The target is the osmolarity response regulator from Faecalicoccus, possibly a single domain of it.

Target sequence: MGKYMDKAKEEKIVELGKYCLEHGIGLEDLKKIFSKKETTDNIHYQRFHNLAHKKVSSGEIRIDFEEQVMHKGKQILVMHEHELLILQLLMSNARETIKDEEILDLLEAHDHKITKESMVVYMSRLSHRIGKTMQEEEYIKRHWKKGYYWNQKINIRK

Starting binder sequence: MFKLSDKNGFYRLRFETGDLKFKQLAFADKKGRLRIKLTIEPINPDDPEKKEIALKLGELILEVFEELYPEVASVSVDEKNLVFRILFDN

Folding the sequences together gives this model.
């Protein structure tokens, strides 16, 4: 039983290996695709996932990530899924800079691949739609040449 | 055996070989299922021969994943964008 399974797996792996050799594709690099994946210590994504399905507030902003509903004061803000993904990433890491690449990779993983230039436009529009706090401070701030951060305290509700 | 250490994790691998650029993302979806998204792009985007190579290579990689990992629930190919997706059972 194991002999036949090993032989079949070897045949497909051999076919892949022959194709790589034919086209100059490095087998050592390619093997990494199949290797066991260790947990990355990217705390920002860990916090992002921990905020899923929760209700949060920050200043006048209230978001239900379970129901995908956002309020500013009494006003309901209708948000695209990718906008809520960005907010979840920033708010779960309030006052920490989220790198440009972290935002871009998150969006690409959720089938919304964009350029860095488009991301700058998205972030500007998102910040404008959210507006400012009662103290006239922006919720989303740019950390020049590094990324963006949520510049208010958040509170998680059950 | 392929394993992401928890369903809250996110993994990224990038490298270049054979005039192709590889990007692999491994992450948990909204339902907590493990997903892999592999993109293989020619370094020269106007090279149709390398696009064919990338497509065949991605298909072979998916076949190897299916044979190596019984947890694979489904695979899919986006030929236009050269994106290869794997969904694992919980």
């Amino acid at each position: 039983m194991g002999k036949y399974m090993d032989k079949a797996k070897e045949e497909k792996i051999v076919e892949l290996g022959k194709y790589c050799l034919e086209h100059g594709i490095g087998l050592e690099d390619l093997k990494k695709i199949f290797s066991k994946k260790e947990t990355t210590d990217n705390i920002h994504y860990q916090r992002f996932h921990n905020l899923a399905h929760k209700k949060v507030s920050s200043g006048e902003i209230r978001i239900d990530f379970e129901e995908q509903v956002m309020h500013k004061g009494k006003q309901i803000l209708v948000m695209h899924e990718h906008e809520l993904l960005i907010l979840q990433l920033l708010m779960s890491n309030a006052r920490e800079t989220i790198k440009d690449e972290e935002i871009l990779d998150l969006l690409e993983a959720h089938d919304h691949k964009i350029t860095k230039e488009s991301m700058v436009v998205y972030m500007s529009r998102l910040s404008h739609r959210i507006g400012k706090t009662m103290q006239e401070e922006e919720y989303i701030k740019r950390h020049w040449k590094k990324g963006y951060y949520w510049n208010q305290k958040i509170n998680i509700r059950k | 055996m392929f394993k992401l250490s928890d369903k809250n994790g996110f993994y990224r691998l990038r490298f270049e070989t054979g005039d192709l650029k590889f990007k692999q993302l491994a992450f948990a979806d909204k339902k907590g299922r493990l997903r892999i998204k592999l993109t293989i792009e020619p370094i020269n985007p106007d090279d149709p021969e390398k696009k064919e190579i990338a497509l065949k290579l991605g298909e072979l990689i998916l076949e190897v994943f299916e044979e190596l990992y019984p947890e694979v629930a489904s695979v899919s190919v986006d030929e236009k964008n050269l994106v290869f997706r794997i969904l694992f059972d919980n």

The structures and binding effects described here are all computed predictions rather than laboratory measurements.

The first mutant of the binder is F2Y+L13V. F2, in a loop, grazes the target's S35, while L13, on the first strand, packs against target K32 and I33. Predicted binding seems level with that of the starting design, which stays as the working design. Y2 also brushes target K36, and the shorter V13 barely reaches K32. New packing of binder L20 on target I25 and binder Y69 on target K36 may offset that loss.

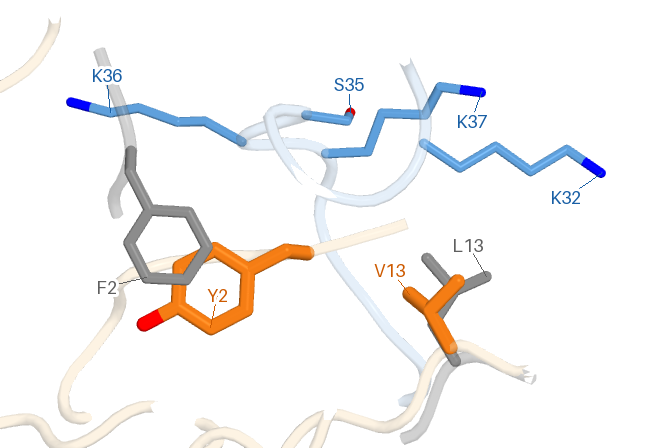
F2Y+L13V by target K32, S35, K36 and K37, with old side chains in gray, new ones in orange and target residues in blue. The close-ups each come from a single predicted structure, whose polar contacts are dashed; the discussion ignores those that don't recur across predictions.

Next is K3P+L25F. Loop residue K3 skims target K36, and L25, on the second strand, rests on target E108 and A109. The pair is expected to improve binding, and both substitutions enter the working design. P3 forms a backbone hydrogen bond with target K37, which binder L4 and S5 now engage too, while F25 extends its packing to target D105. Proline may steady the loop and the ring may cover more surface, but their contributions can't be separated.

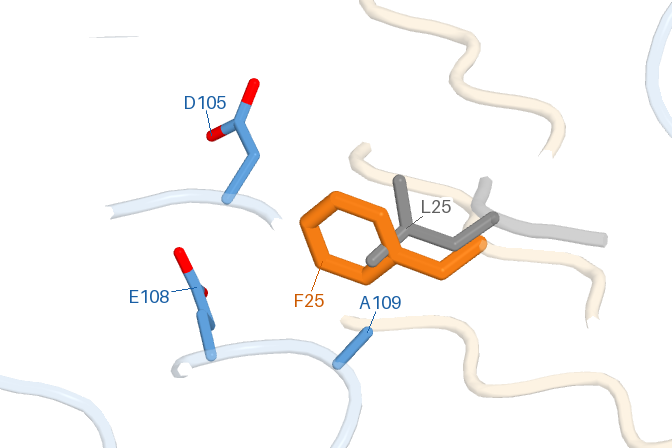
L25F beside target D105, E108 and A109.

L57Y+V64F changes the binder's first helix, where L57 touches target Y19 and I25, and V64 sits among target K12, I13, L16 and F34. The predicted effect is much weaker binding. Y57 adds target L16 and C20, but F64 loses L16, and binder L20 and L38 lose their packing. The rings may be too bulky for this hydrophobic surface.

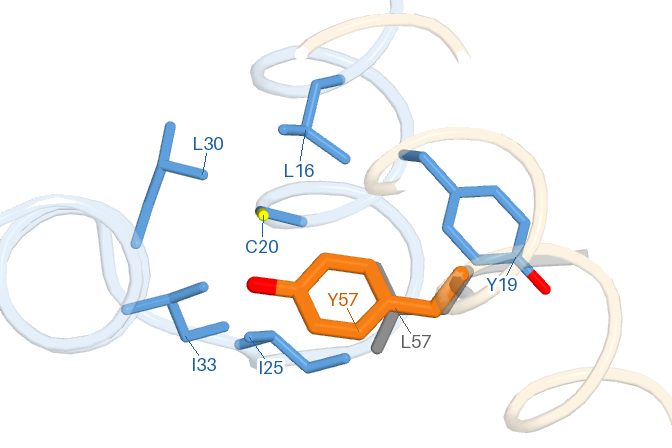
L57Y among target L16, Y19, C20, I25, L30 and I33.

In L57V+F65D, the same leucine changes along with its helix neighbor F65, which lies on target I33 and F34. Binding is predicted to drop sharply. The mutant has no reliable modelled position on the target, so its contacts can't be read. Plausibly, valine falls short, and aspartate puts a charge against nonpolar side chains.

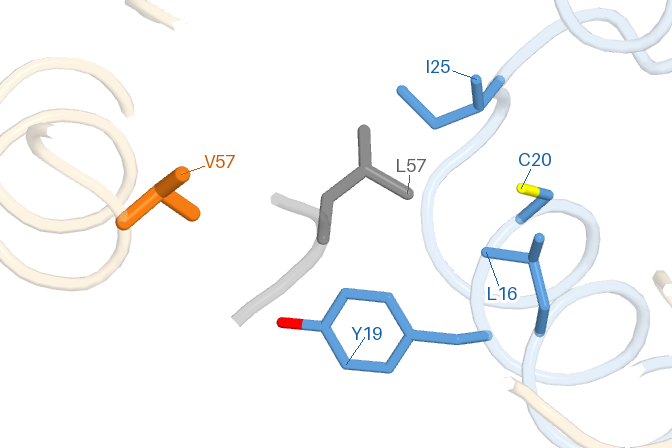
L57V laid onto the earlier design's pose, near target L16, Y19, C20 and I25.

R14P+E67A replaces a first-strand arginine that forms salt bridges with target E101 and D105, and a helix glutamate that leans on target K9 and K12. Predicted binding is lower than for the working design. A67 keeps both neighbors, but P14 has no lasting contact, the binder shifts, and its early loop lets go of target K37. Proline is the likelier culprit, since it removes both the positive charge and a backbone hydrogen-bond donor in a strand.

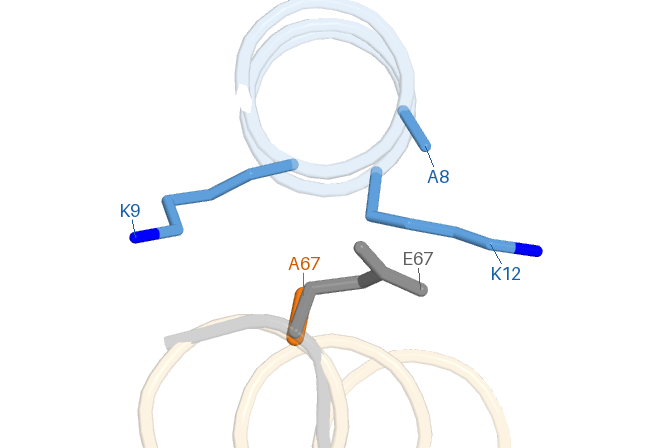
E67A near target A8, K9 and K12.

L60N+V64F returns to V64 and adds the helix's L60, which packs on target E15, L16 and Y19. With these substitutions, computed binding goes down. N60 only brushes L16, F64 keeps just I13 and F34, and binder I61 also loses L16. Thinner hydrophobic cover on that target leucine probably outweighs a new salt bridge between binder E67 and target K12.

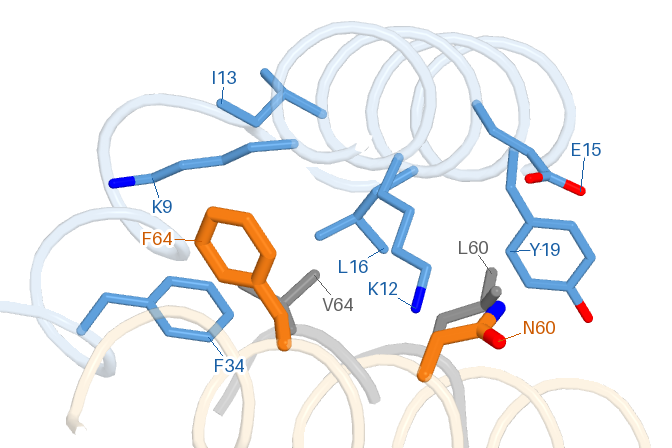
L60N+V64F with target K12, I13, E15, L16, Y19 and F34.

F10P+E63D alters F10, on the first strand against target Y45, L106 and A109, and E63, on the helix, paired with target K12 but near the like-charged E15. The expected effect is weaker binding. D63 keeps the salt bridge and avoids E15, but P10 touches only Y45 and D105. The binder shifts and its early loop leaves target K37, suggesting that the phenylalanine helps seat the strand.

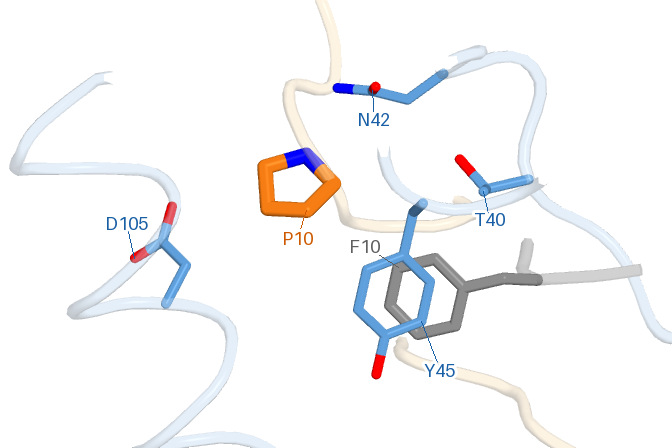
F10P near target T40, N42, Y45 and D105, with the old binder laid onto the new pose.

In F15Y+L60R, L60 changes together with F15, a first-strand residue on target D29 and I33. The pair is expected to weaken binding greatly. Y15 keeps the same partners, whereas R60 retains only Y19, and the early loop's hold on target K37 is lost. As with asparagine, a polar side chain at 60 seems to leave target L16 poorly covered, though the tyrosine's hydroxyl could also carry a cost.

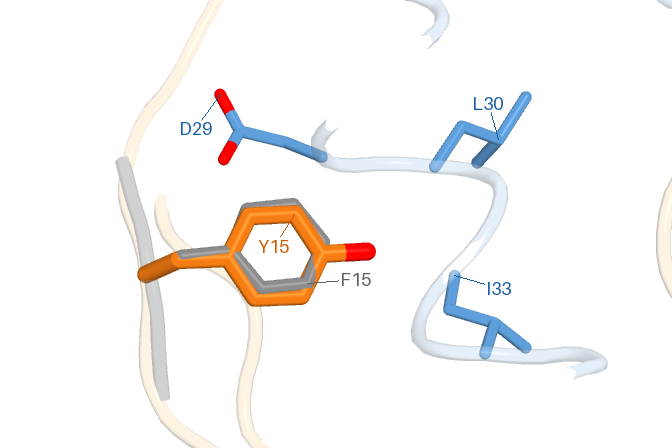
F15Y against target D29, L30 and I33.

S5L+Y11E involves two binder residues that meet target K37, the loop's S5 through a backbone hydrogen bond and the first strand's Y11 through packing. Predicted binding falls below that of the working design. L5 finds no stable partner, E11 moves to target T39 and T40, and binder P3 loses its hydrogen bond. Releasing target K37 is a plausible cause.

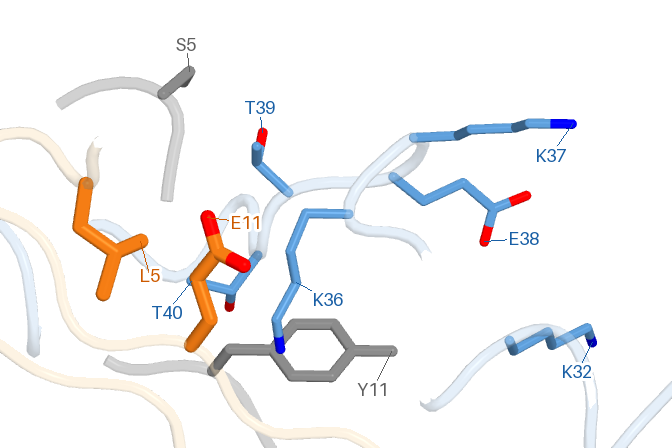
S5L+Y11E near target K36, K37, E38, T39 and T40.

L38Q+F65W changes L38, on the third strand, and F65, both of which pack on target I33. If it is applied, binding is predicted to go down. W65 still contacts I33 and F34, but Q38 hardly reaches I33, and the early loop again leaves target K37. Glutamine may suit the isoleucine poorly, or tryptophan may crowd it.

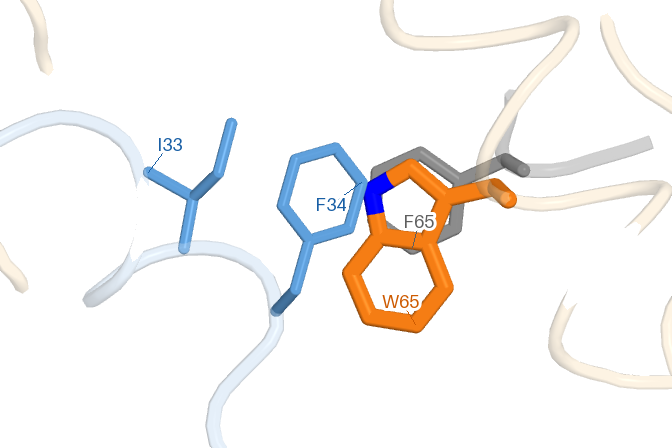
F65W against target I33 and F34.

A28F+E67A pairs the second strand's A28, in faint contact with target H49, with E67, which lies along target K9 and K12. The predicted effect is stronger binding, and both substitutions join the working design. F28 packs on H49, while A67 keeps only K9. A ring bridging the gap to the histidine is an appealing explanation, although neither substitution is tested alone. The result also supports blaming the proline in R14P+E67A.

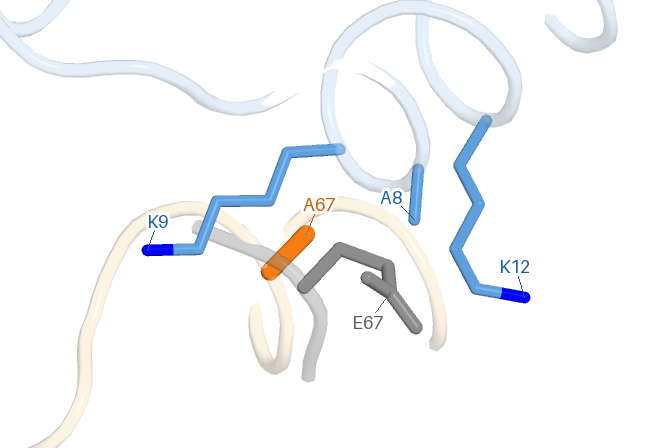
E67A alongside target A8, K9 and K12.

F25Y+L57E swaps F25, which covers target D105, E108 and A109, and L57, on target Y19 and I25. It is expected to weaken binding severely. Y25 gains a hydrogen bond to E108 but gives up D105, E57 loses target I25, and binder R12 loses its salt bridge to target E101. A charge probably fits badly at 57, where mutants carrying larger and smaller side chains also fare poorly.

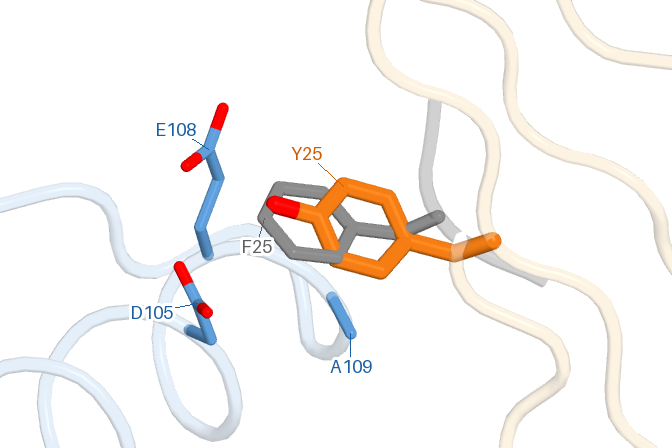
F25Y beside target D105, E108 and A109.

F25K+F27I takes on F25 and its strand neighbor F27, which rests on target A109 and H110. Predicted binding is far lower than for the working design. K25 forms a salt bridge with target D105, but binder R12 loses its own. The binder shifts, I27 lands on target Y45 and L106, and neither new residue packs on A109. This patch seems to favor flat nonpolar cover despite the acids around it.

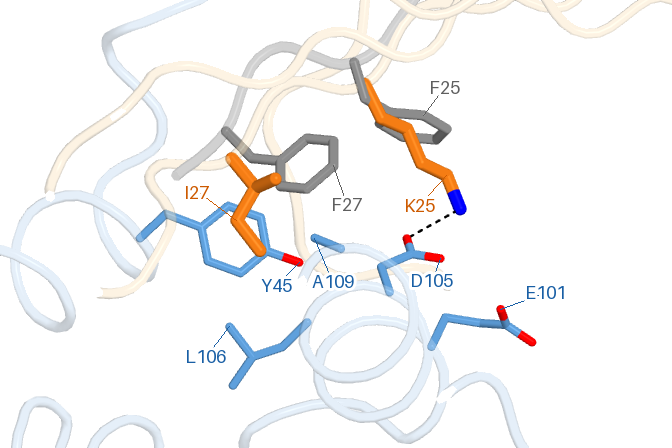
F25K+F27I near target Y45, E101, D105, L106 and A109, with the old binder laid onto the new pose.

K50F+F65Y changes two helix residues, K50 at the fringe of target H23 and F65 on target I33 and F34. With this pair, computed binding stays flat, so the working design is unchanged. F50 makes no consistent contact. Y65 stays on F34 and trades packing on I33 for a hydrogen bond to its backbone, perhaps an even exchange.

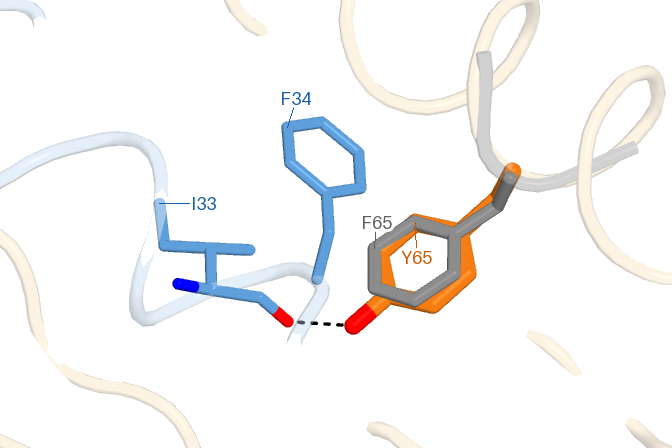
F65Y next to target I33 and F34.

Y11V+V64I replaces Y11, now against target K37 and T39, and V64, among target K12, I13, L16 and F34. The modelled effect is much weaker binding. I64 keeps all of valine's partners, but the binder shifts. V11 moves to target T40, Y45 and D105, and binder F10 loses D105, L106 and A109. The displaced strand may explain the drop, though isoleucine could contribute by nudging the helix.

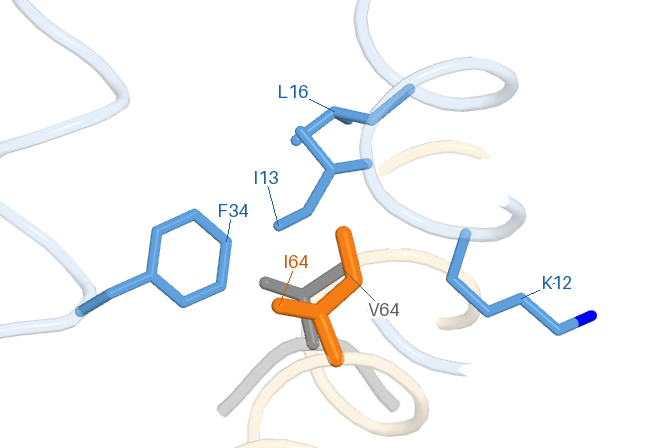
V64I among target K12, I13, L16 and F34.

The best design overall carries K3P+L25F+A28F+E67A. It is predicted to bind far better than the starting design, with a confidently modelled interface.

Final binder sequence: MFPLSDKNGFYRLRFETGDLKFKQFAFFDKKGRLRIKLTIEPINPDDPEKKEIALKLGELILEVFEALYPEVASVSVDEKNLVFRILFDN

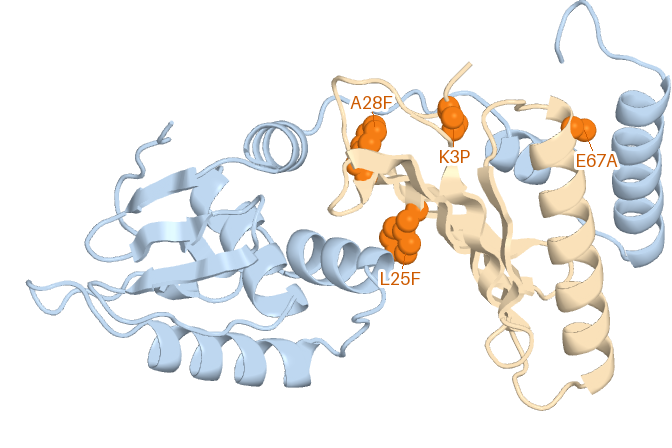
The final complex, with the target in pale blue, the binder in pale orange and side chains that differ from the start as orange spheres.

Because every mutant changes two residues, the preferences at single positions are inferences. Against the target's hydrophobic surface at L16, Y19, I25, I33 and F34, the predictions favor moderately sized aliphatic side chains, namely binder L57, L60, I61 and V64, supported by L38 and F15. Position 65 suits phenylalanine, and apparently tyrosine too.

Around target D105 and A109, they favor phenylalanines at binder positions 10, 25 and 27, with R12 and R14 answering the nearby acids. Binder F28 on target H49 and a small residue at 67 are favored as a pair, while binder P3 and Y11 hold target K37.

The predictions argue against polar or charged residues at binder positions 57 and 60, aspartate at 65, rings at 57 or 64, and proline in the first strand. They also discourage giving up nonpolar packing for a new salt bridge, or making changes that move the strands off their seat on the target.